The target is a SnoaL-like domain-containing protein from Nocardioidaceae. Its site combines helices and loops, with a hydrophobic patch bordered by charged side chains and exposed backbone. The binder is a nanobody.

Target sequence: MQRTGVTADLEGFDQVYRHHVDRVVDGDLPAVLSDMADGSVPQVFVGVETPRGAVDGFDIRSVSLDGDRAVGECVYTTAGASIGLRSGWSHDGSTWKADRLENFQP

Starting nanobody: QVQLVESGGGLVQPGGSLRLSCAASGFTFSDAVMNWYRQVPGQGLEWVTSINTGGSTTYADSVKGRFTVSRDNPKSTVSLQMNSLKPEDTGVYYCMAYEEDYPFDMHWGQGTQVTVSS

Modelled complex:
Amino acid sequence: MQRTGVTADLEGFDQVYRHHVDRVVDGDLPAVLSDMADGSVPQVFVGVETPRGAVDGFDIRSVSLDGDRAVGECVYTTAGASIGLRSGWSHDGSTWKADRLENFQP
Amino acid sequence: QVQLVESGGGLVQPGGSLRLSCAASGFTFSDAVMNWYRQVPGQGLEWVTSINTGGSTTYADSVKGRFTVSRDNPKSTVSLQMNSLKPEDTGVYYCMAYEEDYPFDMHWGQGTQVTVSS
Repeated sequence: MQRTGVTADLEGFDQVYRHHVDRVVDGDLPAVLSDMADGSVPQVFVGVETPRGAVDGFDIRSVSLDGDRAVGECVYTTAGASIGLRSGWSHDGSTWKADRLENFQP
Repeated sequence: QVQLVESGGGLVQPGGSLRLSCAASGFTFSDAVMNWYRQVPGQGLEWVTSINTGGSTTYADSVKGRFTVSRDNPKSTVSLQMNSLKPEDTGVYYCMAYEEDYPFDMHWGQGTQVTVSS
């Protein structure tokens, strides 16, 4: 029986990204930062607006995968605001890590 | 505007001590959760310790019993006393602040280098 690297190793990006989004919604900052690639913080956040206040909604707009690269797009809703965040991810052979972050208009 | 400035890093022998300090300005310090993170060579960013607005502290397992975080709200400073230092503690130490109601509105310092080497 052939092993698929994504599903058999718990490495499916769809699941990784949804889990990342859940951590943002929960306000679990240490867990969110643990998803970031080695050496990317704090520089990856420069010029990027992040959710302000408690997140009370989210809408995953896009998840795309191309080999060892992936992109996730999510709109987070806080009281009085919506923030679109697009993150770029790479697979290092063991796990997915985010190494790019930018805003988009929802 | 918001500034966090770390100081106190340096070169120290294994078993030695250092005290890091972080001077904060541009926000209401008493409303902020204060944090120390470190970037260890060849590894990702690692949470070290936090001290909340009420003064309660938490620590990563790797530093418990050796590191002590404290805050001085009148002086708008947070300090990290690091004892029994090991080579694996080597890294760039960052002070980070967020207001409790806005956890992703993070403010980061520029970092201070700690090198533990014989």

All structures and effects on binding here come from a computational model's view of the interface, not from measurement. Residues are numbered sequentially along each chain, not by an antibody scheme.

At the start, the binder's framework residues Y37, L45, Y94 and W108 cover target L33, V41 and P42. From CDR3, Y98, F104 and M106 gather around target L29, while Y102 and D105 meet target R52. Each round alters the working design, the best nanobody so far, and changes carry forward only if they improve on it.

Round 1 tries D105P, and predicted affinity is lower than at the start. Proline cannot form the aspartate's salt bridge with target R52 and also restricts the backbone. Either could matter, but the variant has no reliable pose to inspect.

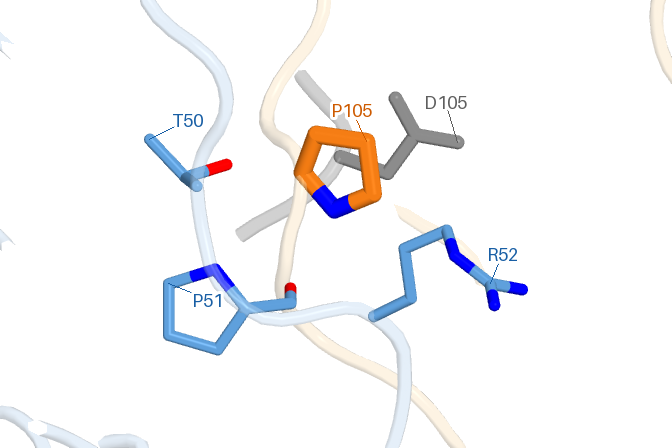
D105P beside target T50, P51 and R52, with the old side chain gray, the new one orange and target residues blue. Throughout, dashed lines are the polar contacts of just the one model drawn; some don't hold up in repeat predictions, and the text doesn't count them.

Round 2 makes F104Y+D105V, which scores far above the start and becomes the working design. Binder Y104 keeps the backbone hydrogen bond to target T50, trades contact with V32 for P51, and adds a hydrogen bond to the backbone of V24. Binder V105 rests against target R52 in place of the salt bridge, and framework Y37 and W47 gain contact with target P30. This round alone cannot divide the credit.

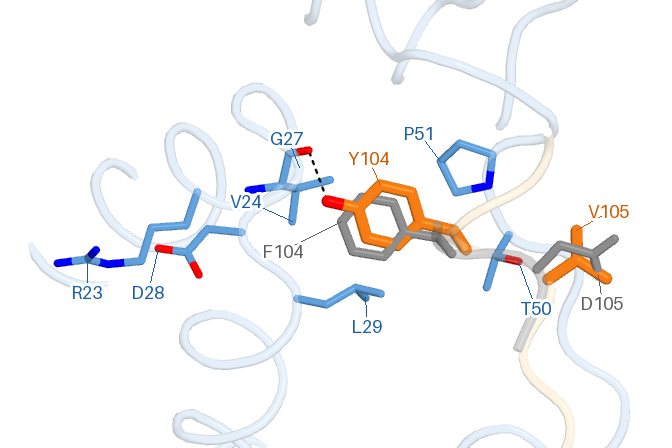
F104Y+D105V with target V24, G27, L29, T50 and P51.

With Y98W+Y104F in round 3, predicted affinity is much lower. Binder W98 still lies against target L29, but F104 cannot hydrogen bond to V24 as tyrosine does. The framework also loses its contacts with target P30 and a hydrogen bond from binder Q39 to target D38. Either change could be responsible.

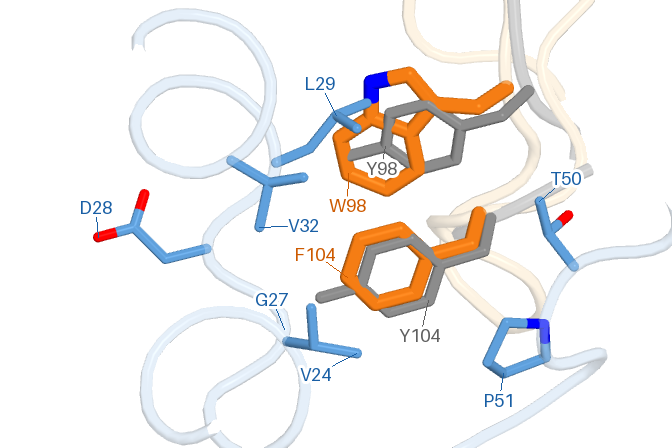
Y98W+Y104F with target V24, L29, V32, T50 and P51.

Round 4, Y102E, scores far below the working design. The binder's tyrosine leans on target R52, whereas glutamate hardly reaches it. Packing against this arginine seems to be worth more than placing an opposite charge nearby.

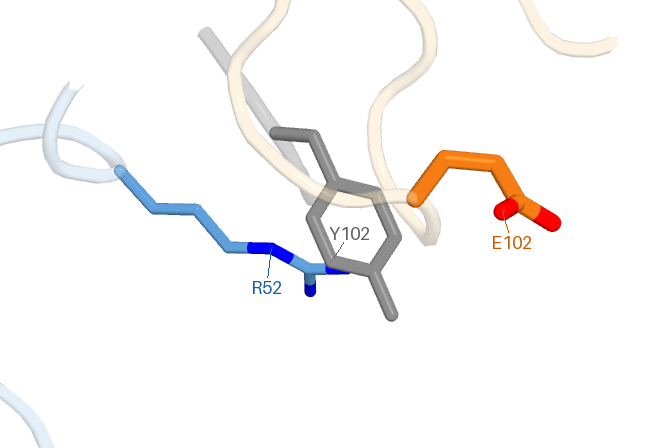
Y102E near target R52, with the old binder laid onto the new pose.

Round 5 tests M96F, and predicted affinity is far lower. Binder M96 only grazes target L29 and L33, and the variant cannot be placed with confidence. A rigid ring may not fit where the flexible methionine sits.

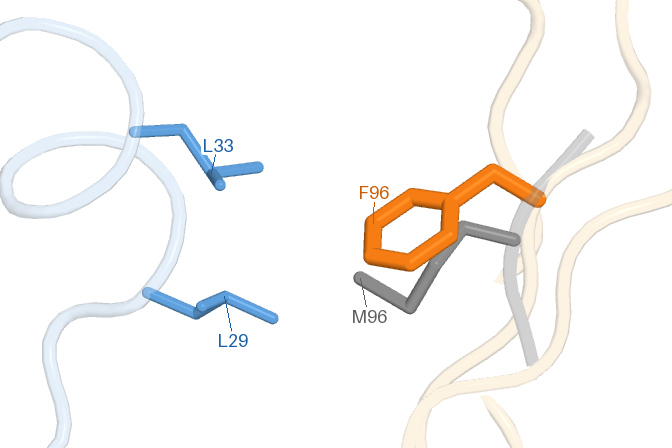
M96F beside target L29 and L33.

In round 6, Y98F scores far below the working design. Binder Y98 sits against target L29, and without its hydroxyl no dependable pose emerges. This suggests that a polar group matters here, although the tyrosine shows no hydrogen bond to the target.

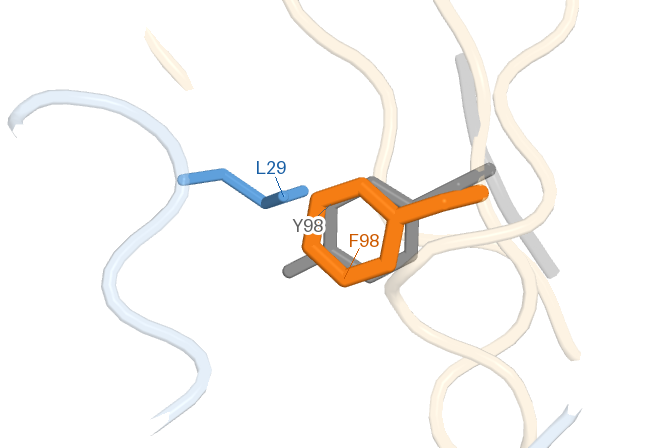
Y98F beside target L29.

Round 7 brings Y102W and a much lower predicted affinity. The pose shifts, with the tryptophan meeting target T78, A81 and I83 instead of R52, and binder Y98 moving from target L29 to R52. The larger ring may be too bulky for the original arrangement.

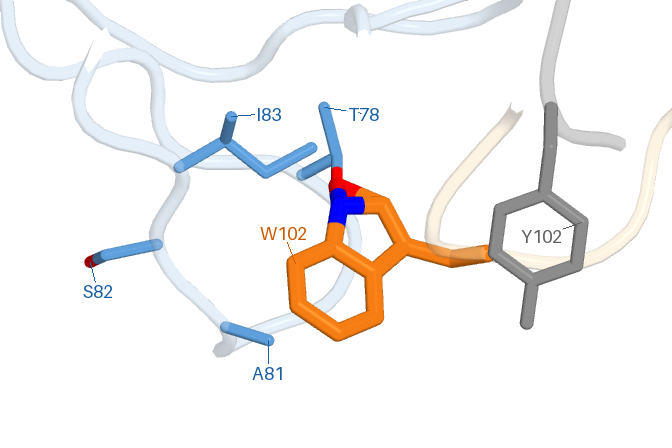
Y102W with target T78, A81 and I83, the old binder overlaid on the new pose.

D101F, in round 8, scores far below the working design. Binder D101 just brushes target G53, and phenylalanine finds no steady partner. The binder shifts, losing contacts that include Y102 with target R52 and Y37 with target P30, so the cost may be indirect.

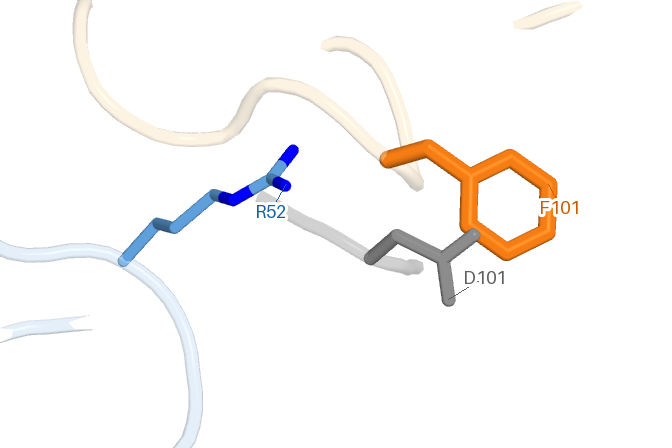
D101F near target R52.

Round 9 combines Y102S+V105P, and predicted affinity is far lower. Both binder positions give up packing against target R52. In a shifted pose, S102 hydrogen bonds to the backbone of target P51, and P105 meets target L29 and F45. Binder E99 gains a salt bridge to R52, but framework contacts with target P30 and D38 are lost. The new contacts apparently do not compensate.

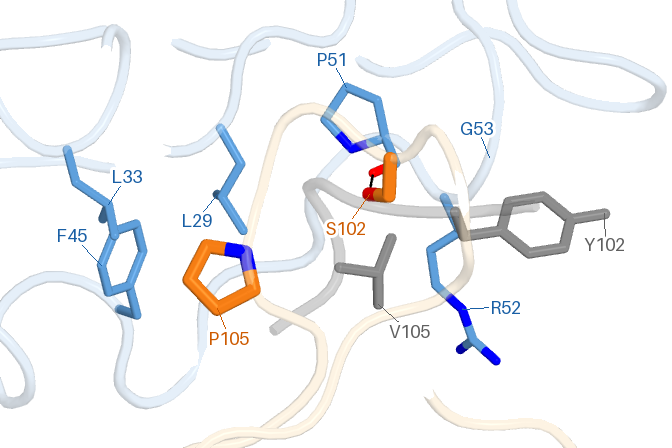
Y102S+V105P with target L29, F45, P51 and R52, the old binder overlaid on the new pose.

Round 10 tries Y98H, which scores above the working design and is kept. Histidine touches target L29 more lightly than tyrosine does, while framework L45 gains contact with target L33. A smaller ring that retains polarity may let the framework settle better, a reading consistent with the poor result for phenylalanine.

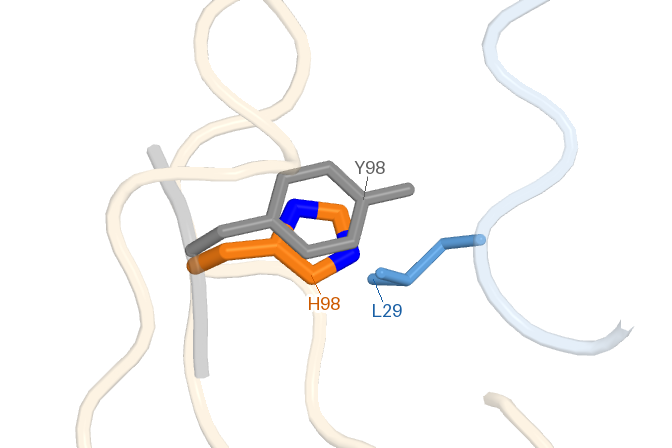
Y98H beside target L29.

In round 11, Y104F comes alone, and predicted affinity is lower. The ring still contacts target V24, G27 and L29, and the backbone bond to T50 survives. However, the hydrogen bond to V24 disappears and contact moves from P51 to V32. This isolates the tyrosine hydroxyl, which probably helps by anchoring the ring to the target's backbone.

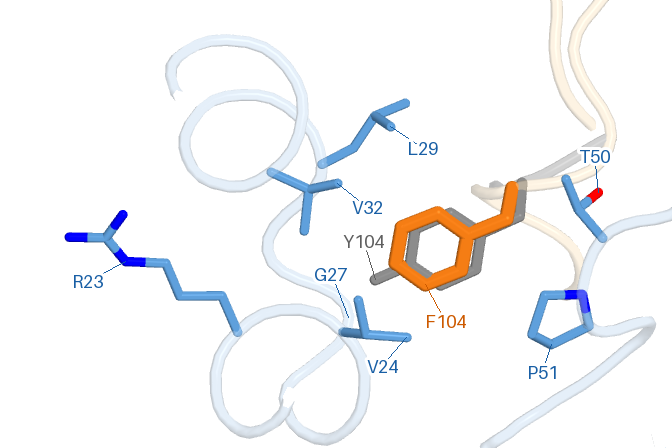
Y104F with target V24, G27, L29, V32, T50 and P51.

Round 12 makes P103I, and predicted affinity is higher, so the change carries forward. Binder P103 scarcely reaches target L29, whereas isoleucine packs against both G27 and L29. Better coverage of this hydrophobic patch plausibly outweighs the loss of contact between binder L45 and target L33.

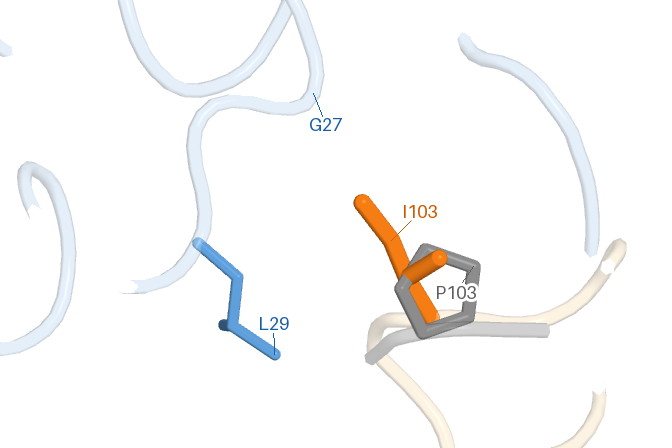
P103I beside target G27 and L29.

D101G+I103V, in round 13, scores far below the working design and yields no trustworthy pose. Valine shortens the side chain covering target G27 and L29, while glycine removes the aspartate near target G53 and A54 and may loosen CDR3. Their effects cannot be separated.

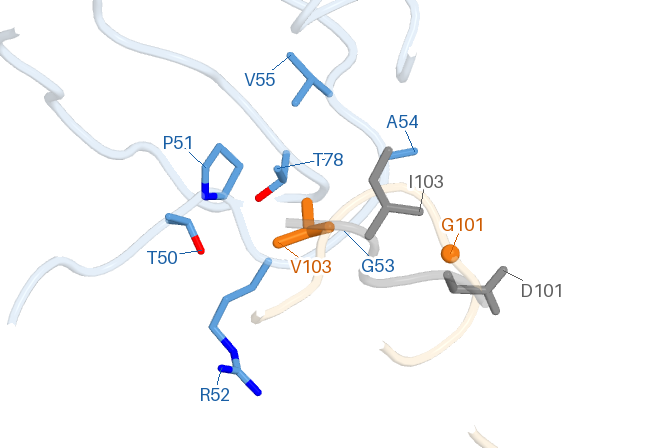
D101G+I103V laid onto the earlier design's pose, with target P51, R52, G53 and A54.

Round 14 tests D101S, and predicted affinity is lower. Aspartate and serine both make only glancing contact with target G53 and A54, so the contacts do not explain the difference.

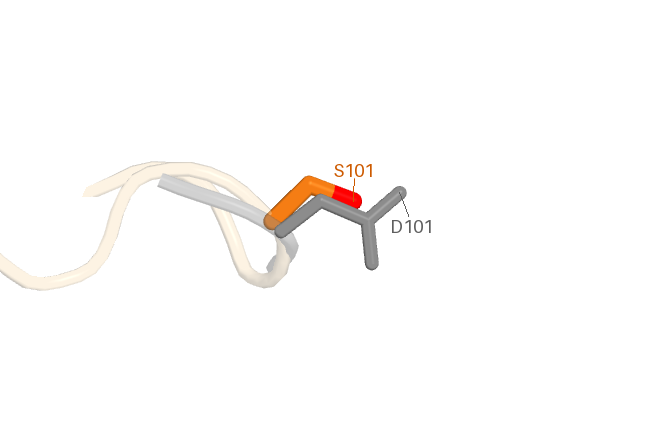
D101S, with no target residue close enough to draw.

In round 15, Y104L scores far below the working design. Leucine retains contact with target V24 and P51 and the backbone bond to T50, but loses both L29 and the hydrogen bond to V24. Binder H98 picks up target L29, while framework W47 leaves target P30. As the drop is larger than with phenylalanine, the ring appears to matter along with the hydroxyl.

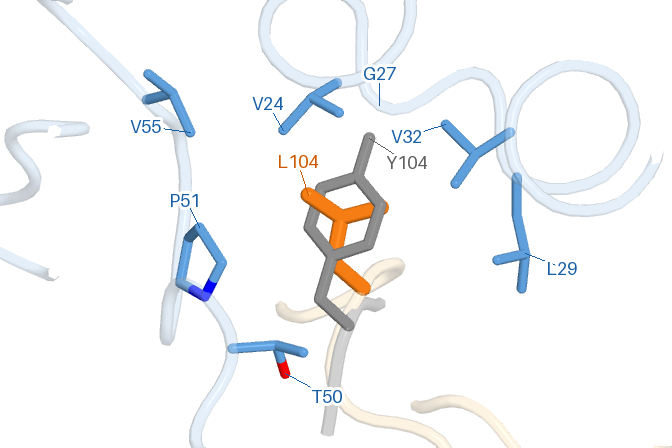
Y104L with target V24, L29, T50 and P51.

With D101Y in round 16, predicted affinity is lower. Tyrosine, like aspartate, only skims target G53 and A54, and again the contacts offer no explanation. Since small and large replacements both fall short, the aspartate may contribute through its charge or the shape of the loop.

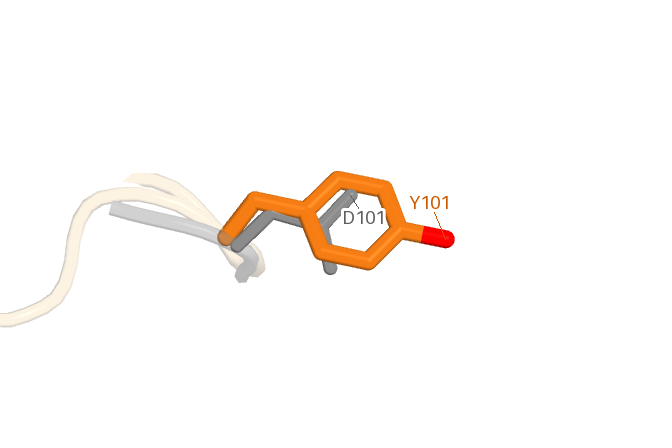
D101Y, with no target residue near enough to show.

Round 17 introduces Y102L, which scores above the working design and is adopted. By this stage binder Y102 makes only faint contact with target R52 and G53, and leucine restores packing against R52. Framework Q39 and the backbone of G42 also gain hydrogen bonds to target D38. A medium-sized nonpolar side chain may suit the arginine's aliphatic stem better than charged glutamate or a bulky ring does.

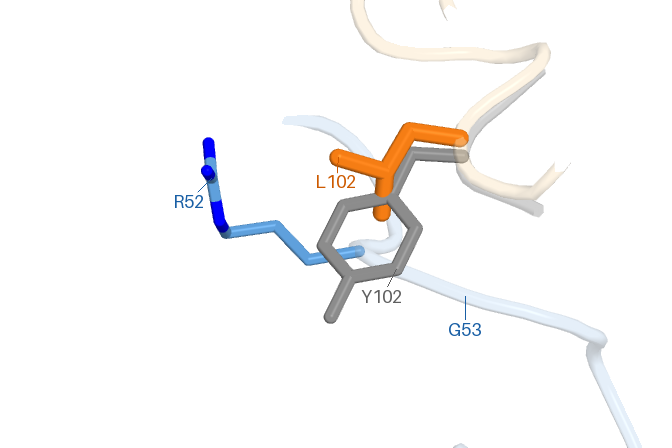
Y102L beside target R52 and G53.

Round 18 tries V105L, and predicted affinity is lower. Both side chains lie against target R52, so the contacts leave the result unexplained. The compact, branched valine may simply fit the loop better.

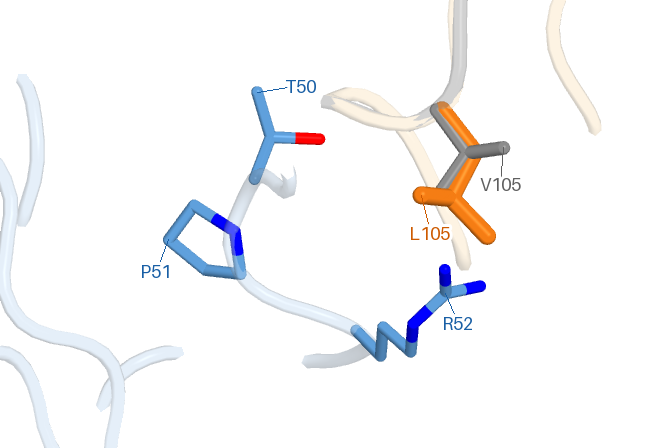
V105L with target T50, P51 and R52.

Y104D, in round 19, scores far below the working design. Aspartate keeps only a backbone hydrogen bond to target T50, giving up V24, L29 and P51. As the pose shifts, binder L102 loses target R52, I103 loses target G27, and G42 loses its bond to target D38. A short, charged side chain seems poorly suited to this largely nonpolar pocket.

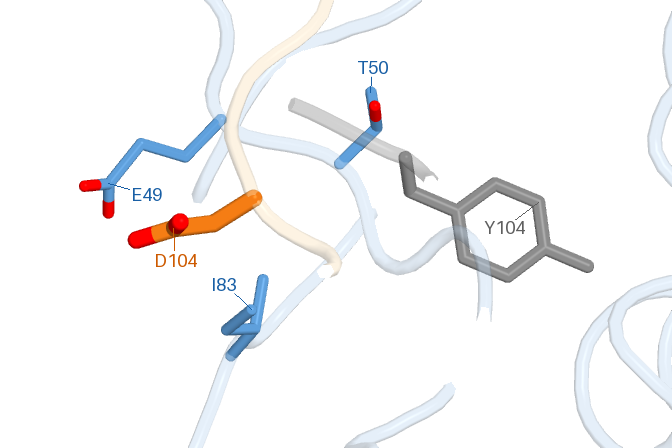
Y104D with target E49, T50 and I83, the old binder overlaid on the new pose.

The best design overall carries Y98H+Y102L+P103I+F104Y+D105V. Its predicted affinity is far higher than that of the start, and its interface is modelled with confidence.

Final sequence: QVQLVESGGGLVQPGGSLRLSCAASGFTFSDAVMNWYRQVPGQGLEWVTSINTGGSTTYADSVKGRFTVSRDNPKSTVSLQMNSLKPEDTGVYYCMAHEEDLIYVMHWGQGTQVTVSS

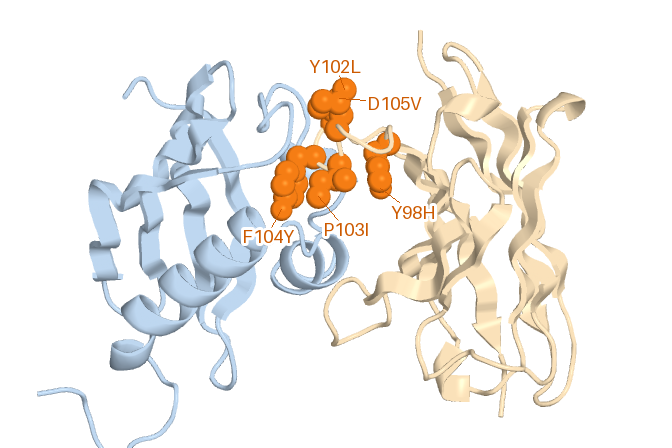
The whole final complex, with the target pale blue, the binder pale orange and side chains that differ from the start as orange spheres.

Against this target, the predictions favor a largely hydrophobic CDR3 anchored by tyrosine at binder position 104, which packs among target V24, L29 and P51 and hydrogen bonds to V24 and, through its backbone, T50. Around it they favor isoleucine at 103 over target G27 and L29, and leucine at 102 with valine at 105 against target R52, although valine's gain over aspartate is never isolated. Histidine at 98, methionine at 96 and aspartate at 101 are preferred despite touching the target only lightly. Binder M106 and the framework, never varied here, cover target P30, L33, V41, P42 and F45 and hydrogen bond to D38 and G39.

The predictions disfavor removing the hydroxyl or ring at binder 104, glutamate or tryptophan at 102, proline or leucine at 105, phenylalanine at 96 or 98, and every replacement tried at 101. Every variant that shifts the pose scores far below its working design, so the favored changes are those that improve the fit within the existing pose.